# Substitutions in a nanobody designed against a bacterial phosphocarrier protein

Target, bacterial phosphocarrier protein: MIQKSVLIINKLGLHARAAAKLVSTASAFSSQLKIGKDGRMVDCKSIMSVMMLAASKGTELILTAEGSDEEAAVDAITDLIDRRFDEEE

Starting nanobody, numbered sequentially along the chain: QVQLQESGGGLVQPGGSLRLSCAASGFTIRDNLMSWVRQAPGEGREWVSSILISDDLEFYAKSVKGRFTIARDNVKNTLYLLMDSLKSDDTAVYYCAKQDLYSSQGFDSWGQGTQVTVSS

Predicted structure:
Amino acid sequence: MIQKSVLIINKLGLHARAAAKLVSTASAFSSQLKIGKDGRMVDCKSIMSVMMLAASKGTELILTAEGSDEEAAVDAITDLIDRRFDEEE
Amino acid sequence: QVQLQESGGGLVQPGGSLRLSCAASGFTIRDNLMSWVRQAPGEGREWVSSILISDDLEFYAKSVKGRFTIARDNVKNTLYLLMDSLKSDDTAVYYCAKQDLYSSQGFDSWGQGTQVTVSS
């Protein structure tokens, strides 16, 4: 099991398109993946749940992964977030 | 003015198929997250499927994956839900909904719904 802090750095935060890309990336992995803050953890593979986080720029979220591909999953999600969901800003 | 109009619902037997349509006006479906949401009698709304046309990504609830297909026609500005292998649990009013791609505010427009009834 991996637990890692990630920081939302894109200007618009975890809006509909960003949430969709996060879910698409997470869904490529077999591990159980959850993301959230303040004790509220949601399934990274559920677009409705991820959108409800509505995390803004500067928000620190906790990512958890448990499974055979947990390390690869964390790396992929972290990379996507660090690339600002492929947004220019 | 933004409008979403669902059609194509009806009464089908278990194992049957239906195609739902959602004609959109006042906005372009390509520039939005388009979704199907359903509500069974006495239940809350349950998300069914979404499509992010700009990135060619489709999403399905576990309960419908492999049986339902979300589709679109950008020229007609119309969203579809192709429903196969229908079960009694699929009985619900099906709504088309949209959300601006860059919004965090949830769905901003809904259709009036079309009834799907799966009964033997």

All structures and outcomes are computed rather than measured, with each effect drawn from a comparison of predicted interfaces.

1. The first candidate introduces L33V/D55Q into the starting design, the initial template. Binder L33 in CDR1 lies against target A16, I47 and M51, and binder D55 in CDR2 forms salt bridges with target R17 and K21. Against the template, the pair is predicted to leave the nanobody a much poorer binder. V33 only grazes target A16, Q55 scarcely reaches the two basic residues, and binder L101 loses its backbone hydrogen bond with A16. Reduced nonpolar packing, the missing charge or both may be responsible.

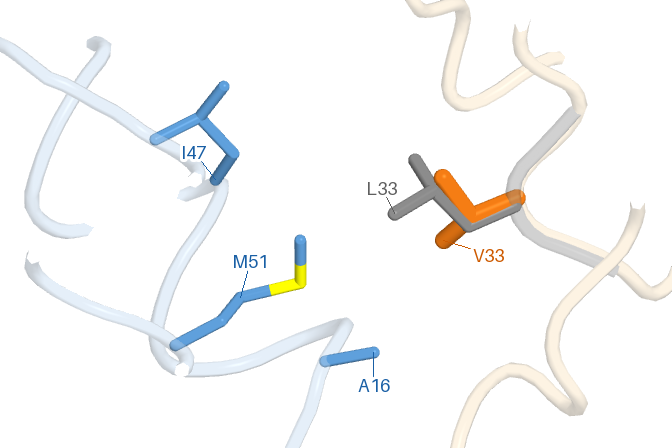
L33V with target A16, I47 and M51, showing the old side chain in gray, the new one in orange and target residues in blue. In every panel, a dashed line is a polar contact in that particular model; the text counts only contacts that most of the models share.

2. D100I replaces a CDR3 aspartate that makes only marginal contact with target A16. Following this substitution, the nanobody is expected to bind less tightly. I100 is just as peripheral, so the contacts do not explain the loss.

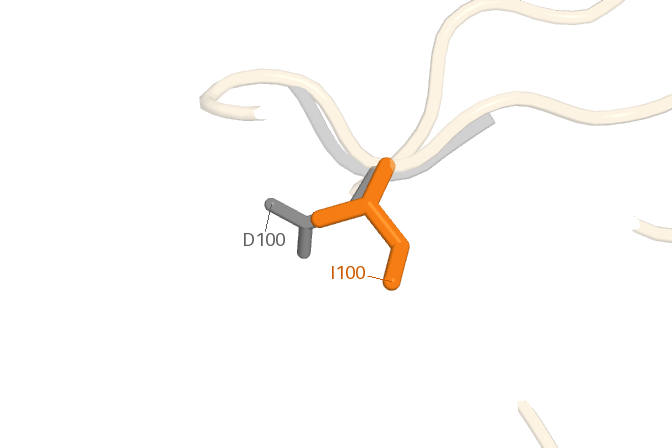
D100I, with no target residue near enough to be drawn.

3. Y102D replaces a CDR3 tyrosine that rests against target L12, H15 and R17. For predicted binding, the substitution is harmful. D102 retains only the L12 contact. Although an acid might seem suited to a nearby arginine, the short side chain probably cannot cover the surface that the ring spans.

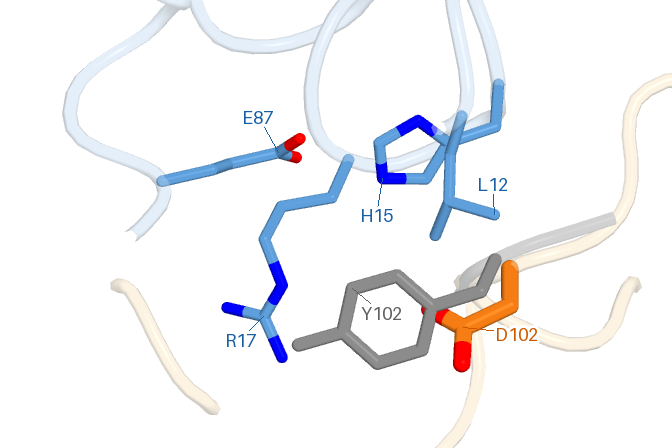
Y102D with target L12, H15, R17 and E87.

4. S54Q lengthens a CDR2 side chain that just brushes target R17. The substitution is predicted to make the nanobody a better binder, and this candidate becomes the template. Binder Q54 and Y102 both gain hydrogen bonds to R17, while binder D55 loses its salt bridge with target K21. The longer reach of glutamine plausibly allows fuller engagement of the arginine, outweighing that loss.

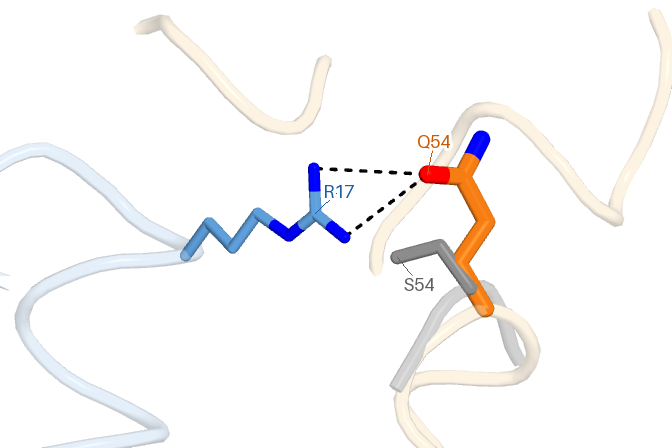
S54Q with target R17.

5. L57P/S104G alters a CDR2 leucine that contacts target S24 and a CDR3 serine that contacts target A54. Following these substitutions, binding is expected to be much weaker. The candidate cannot be placed reliably on the target, so its contacts are unknown. Proline restricts the backbone and glycine loosens it, and either could disturb a binding loop.

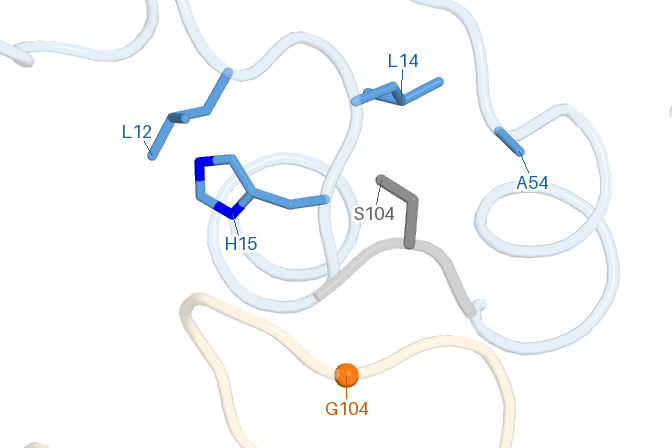
S104G, laid onto the template's pose, with target L12, L14, H15 and A54.

6. Y102S/S104G shortens two CDR3 residues. Binder Y102 covers target L12, H15 and R17 and hydrogen-bonds to the last, while binder S104 sits against target A54. For modelled binding, the pair is very harmful. No dependable binding geometry emerges. Loss of the ring and added loop flexibility are both plausible causes, which this candidate cannot separate.

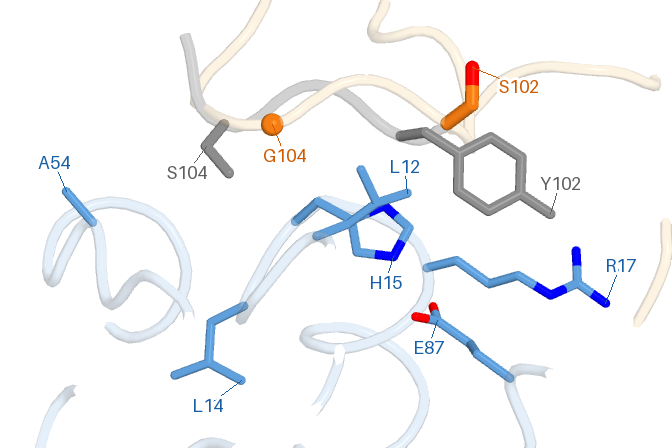
Y102S/S104G with target L12, L14, H15, R17, A54 and E87.

7. S104V puts a branched, nonpolar side chain in place of the binder serine beside target A54. Predicted binding is essentially unchanged against the template, and the substitution is not carried forward. V104 keeps the A54 contact and adds one with target H15. The site appears to accommodate a slightly larger residue without profiting from it.

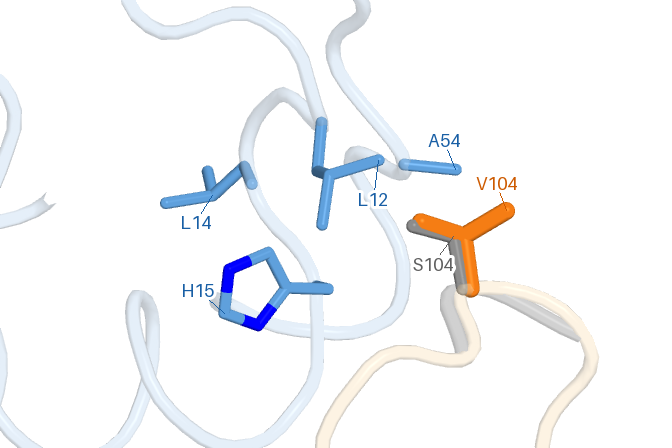
S104V with target L12, L14, H15 and A54.

8. L101N changes a CDR3 residue that lies against target R17 and whose backbone hydrogen-bonds to target H15 and to the backbones of A16 and R17. Following the substitution, the nanobody is expected to bind more tightly, and the template now carries S54Q/L101N. N101 preserves all of these contacts. Elsewhere, binder L52 gains contact with target A20 and binder L57 with target K21, while binder Q54 loses its hydrogen bond to R17. The local contacts do not explain the gain, which may reflect a small resettling of CDR2.

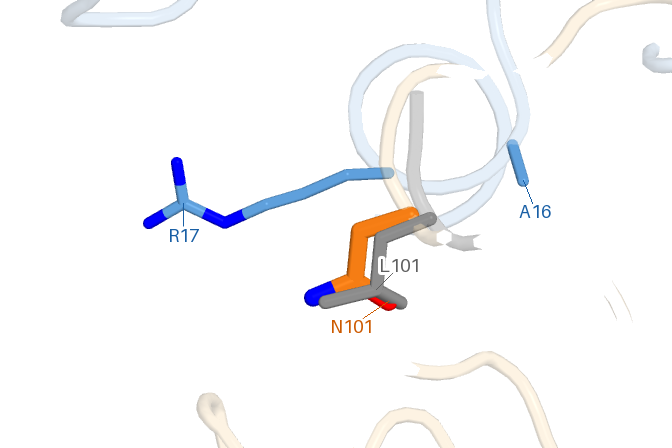
L101N with target A16 and R17.

9. L57P/Y102R replaces the binder leucine that now meets target K21 and S24, and the binder tyrosine that engages target L12, H15 and R17. For predicted binding, the combination is severely detrimental. The complex is too uncertain for contacts to be assigned. Proline may distort CDR2, and the new arginine may be repelled by target R17, but neither effect is isolated.

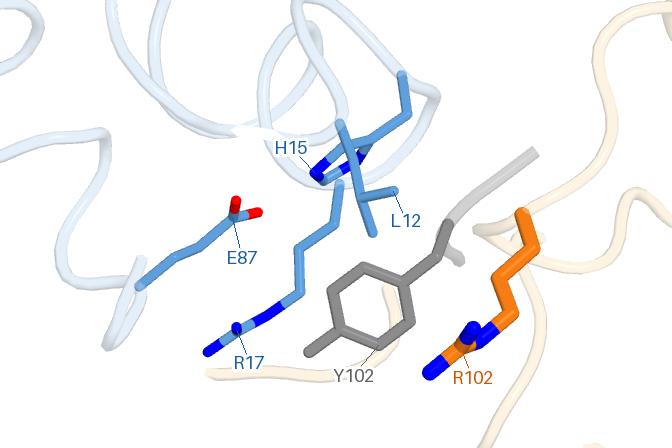
Y102R, laid onto the template's pose, with target L12, H15, R17 and E87.

10. N101Y/Y102S changes adjacent CDR3 residues. Binder N101 touches target R17 and bonds through its backbone to H15, A16 and R17, while binder Y102 covers target L12, H15 and R17. Against the template, the pair is predicted to give a far poorer binder. No reliable pose is obtained. A tyrosine placed one position earlier apparently cannot stand in for Y102, and its bulk might also disturb the backbone bonds.

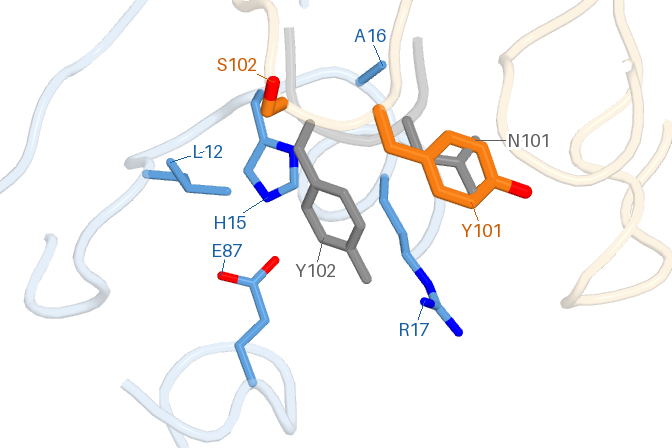
N101Y/Y102S with target L12, H15, A16, R17 and E87.

11. D55Q/S104L replaces the binder aspartate paired with target R17 and the binder serine that now only skims target L12, L14, H15 and A54. Following these substitutions, the nanobody is expected to bind much less tightly. Q55 touches R17 without a salt bridge, and L104 presses against target L14, H15, A54 and S56. Binder L52 trades target R17 for A16, and binder L57 loses target K21 and S24. The lost charge, displacement by the bulkier leucine or both could account for the altered CDR2 contacts.

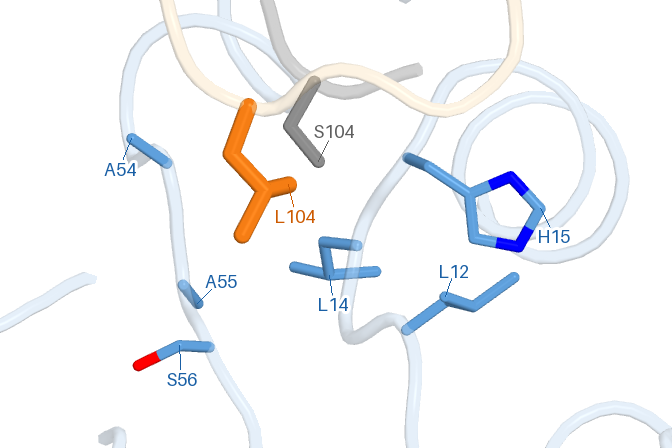
S104L with target L12, L14, H15, A54, A55 and S56.

12. Y102D recurs on the current template, where the binder tyrosine hydrogen-bonds to target R17 besides lying against L12, H15 and R17. For computed binding, the substitution is very harmful. D102 again reaches only L12. The penalty is greater than in candidate 3, possibly because a hydrogen bond is now lost along with the ring.

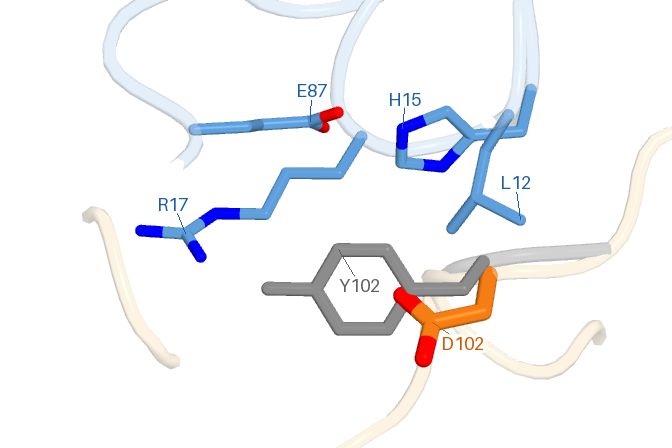
Y102D with target L12, H15, R17 and E87.

13. F107W enlarges the CDR3 aromatic residue that rests on target M48. Against the template, it is predicted to leave the nanobody a poorer binder. W107 still meets M48, so the contacts offer no clear explanation. The larger indole may fit the available space less well.

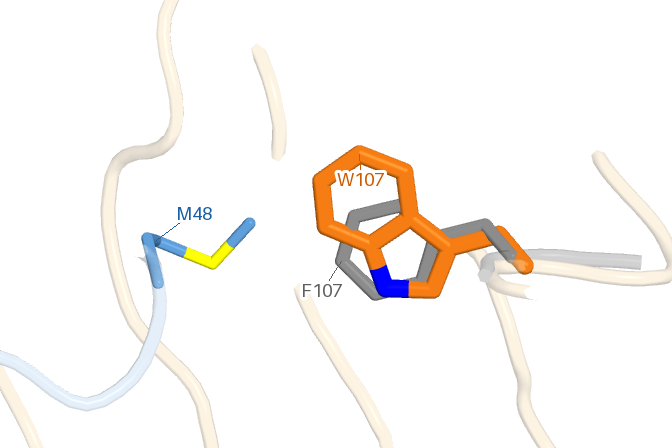
F107W with target M48.

14. L57S places a small polar residue where the CDR2 leucine lies along target K21 and S24. Following the substitution, binding is expected to be far weaker. The nanobody has no well-defined position on the target. Leucine probably provides nonpolar packing against this helix, or support for its own loop, that serine cannot. The same loss could contribute in both L57P candidates.

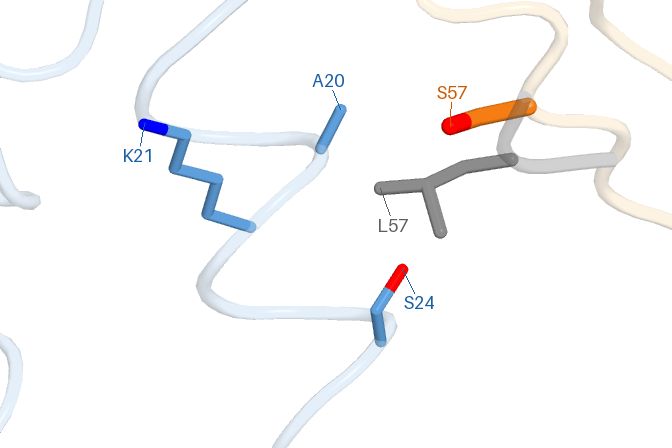
L57S with target A20, K21 and S24.

15. S104G, on its own, removes a binder side chain in light contact with target L12, L14, H15 and A54. For predicted binding, this is highly damaging. The nanobody shifts, leaving G104 in faint contact with target M51 and A54. Binder F59 loses target I47, and binder N101 loses its backbone bond with target A16 and its packing against R17. Since valine is tolerated here, the likely cause is glycine's flexibility rather than the missing hydroxyl.

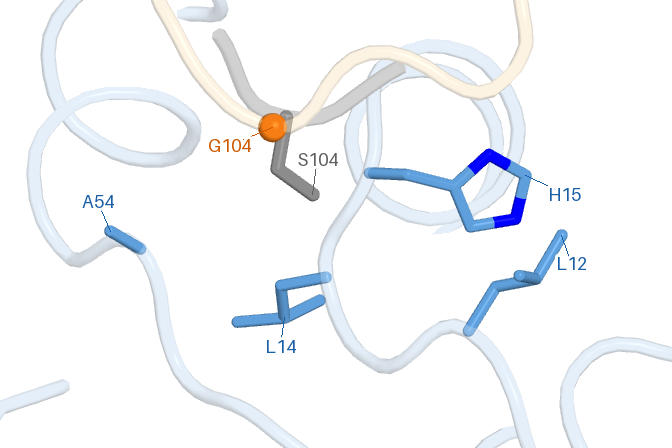
S104G with target L12, L14, H15 and A54.

16. L52F/F59T alters two CDR2 residues, with L52 contacting target R17 and A20 and F59 contacting target A20, V23 and I47. The pair is predicted to make a much poorer binder than the template. No trustworthy arrangement of the complex results. Threonine may be too small for the nonpolar patch, or phenylalanine at position 52 may crowd the target helix.

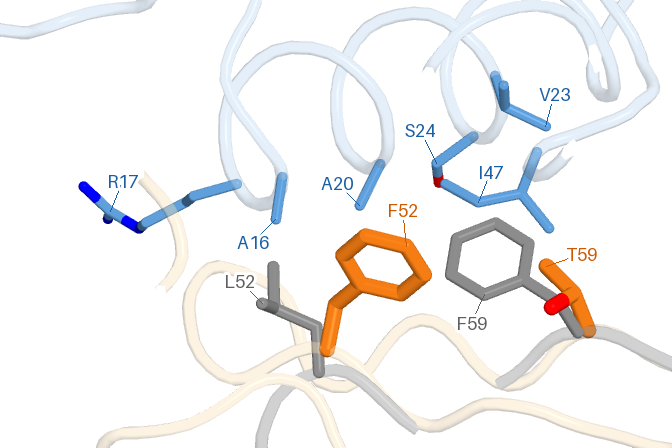
L52F/F59T, laid onto the template's pose, with target A16, R17, A20, V23, S24 and I47.

17. Y102S alone replaces the binder tyrosine that spans target L12, H15 and R17 and hydrogen-bonds to R17. Following the substitution, the nanobody is expected to bind less tightly. S102 scarcely reaches L12 and H15, and binder N101 no longer packs against R17. Together with Y102D, this suggests that a short polar side chain cannot replace the ring's reach and surface.

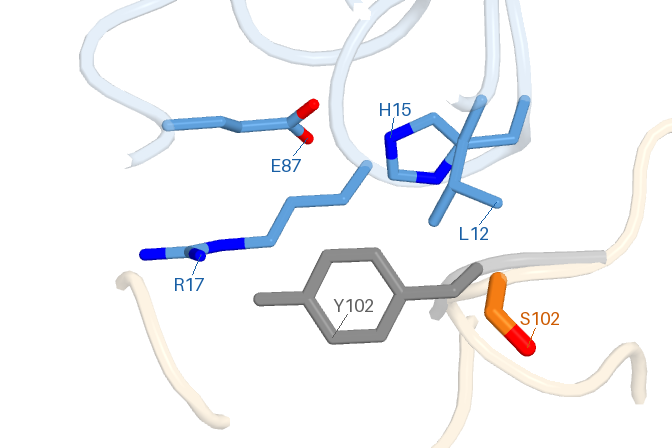
Y102S with target L12, H15, R17 and E87.

18. D55E/Q99I changes the CDR2 aspartate that forms a salt bridge with target R17 and a CDR3 glutamine that contacts target A16. For predicted binding, the pair is beneficial, and both substitutions are kept. E55 bridges to target R17 and K21, and I99 meets target M51 as well as A16, although binder N101 loses its packing against R17. The longer acid may span the two charges more easily, and isoleucine may better suit the nonpolar surface, but neither can be credited separately.

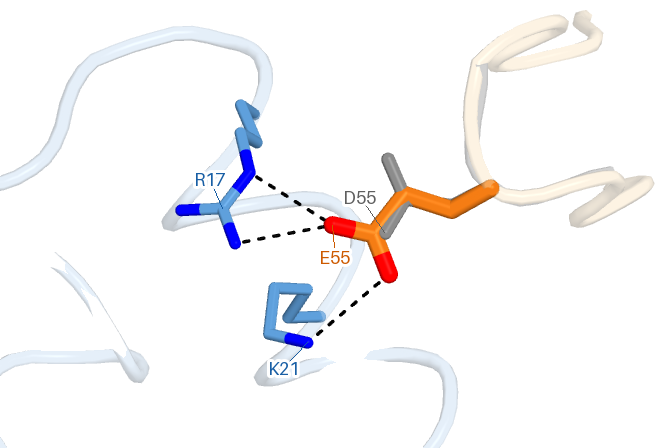
D55E with target R17 and K21.

The best design overall is candidate 18, which carries S54Q/D55E/Q99I/L101N. It has a confidently modelled interface and is predicted to bind far better than the starting nanobody.

Final sequence: QVQLQESGGGLVQPGGSLRLSCAASGFTIRDNLMSWVRQAPGEGREWVSSILIQEDLEFYAKSVKGRFTIARDNVKNTLYLLMDSLKSDDTAVYYCAKIDNYSSQGFDSWGQGTQVTVSS

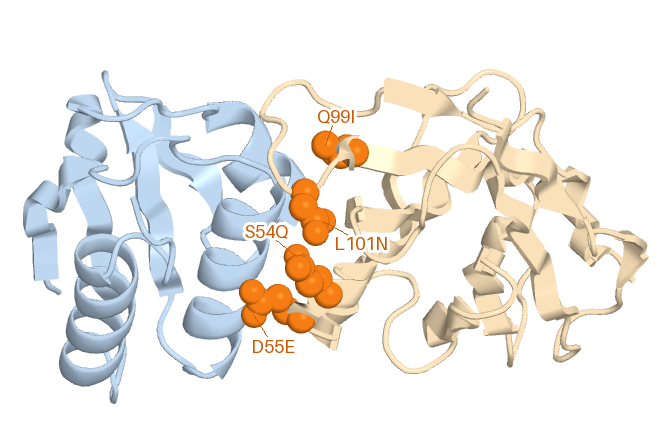
The final complex, with the target in pale blue, the binder in pale orange and side chains that differ from the start as orange spheres.

The predictions favor a binder that covers the target's helical face with nonpolar side chains. Binder L33 and I99 share target A16 and M51, while binder L33, F59 and framework W47 surround target I47. Binder W47 and F107 meet target M48, and binder L52, L57 and F59 follow the helix from target R17 to S24. Single substitutions support leucine over serine at binder position 57 and phenylalanine over tryptophan at 107. The other preferences rest on paired changes or on contacts alone.

Opposite target R17 and K21, the predictions favor an acid at binder position 55, where glutamate reaches both charges, although this position is never varied alone. Glutamine is preferred to serine at 54, even though its hydrogen bond does not persist.

In CDR3, binder residues 101 and 103 hold the target's H15 to R17 segment through backbone hydrogen bonds. The predictions favor aspartate over isoleucine at 100, asparagine over leucine at 101, tyrosine at 102, and serine or valine at 104. They argue against short polar residues at 57 or 102 and glycine at 104, and, less directly, against proline at 57, a neutral residue at 55 and smaller side chains at 33 or 59.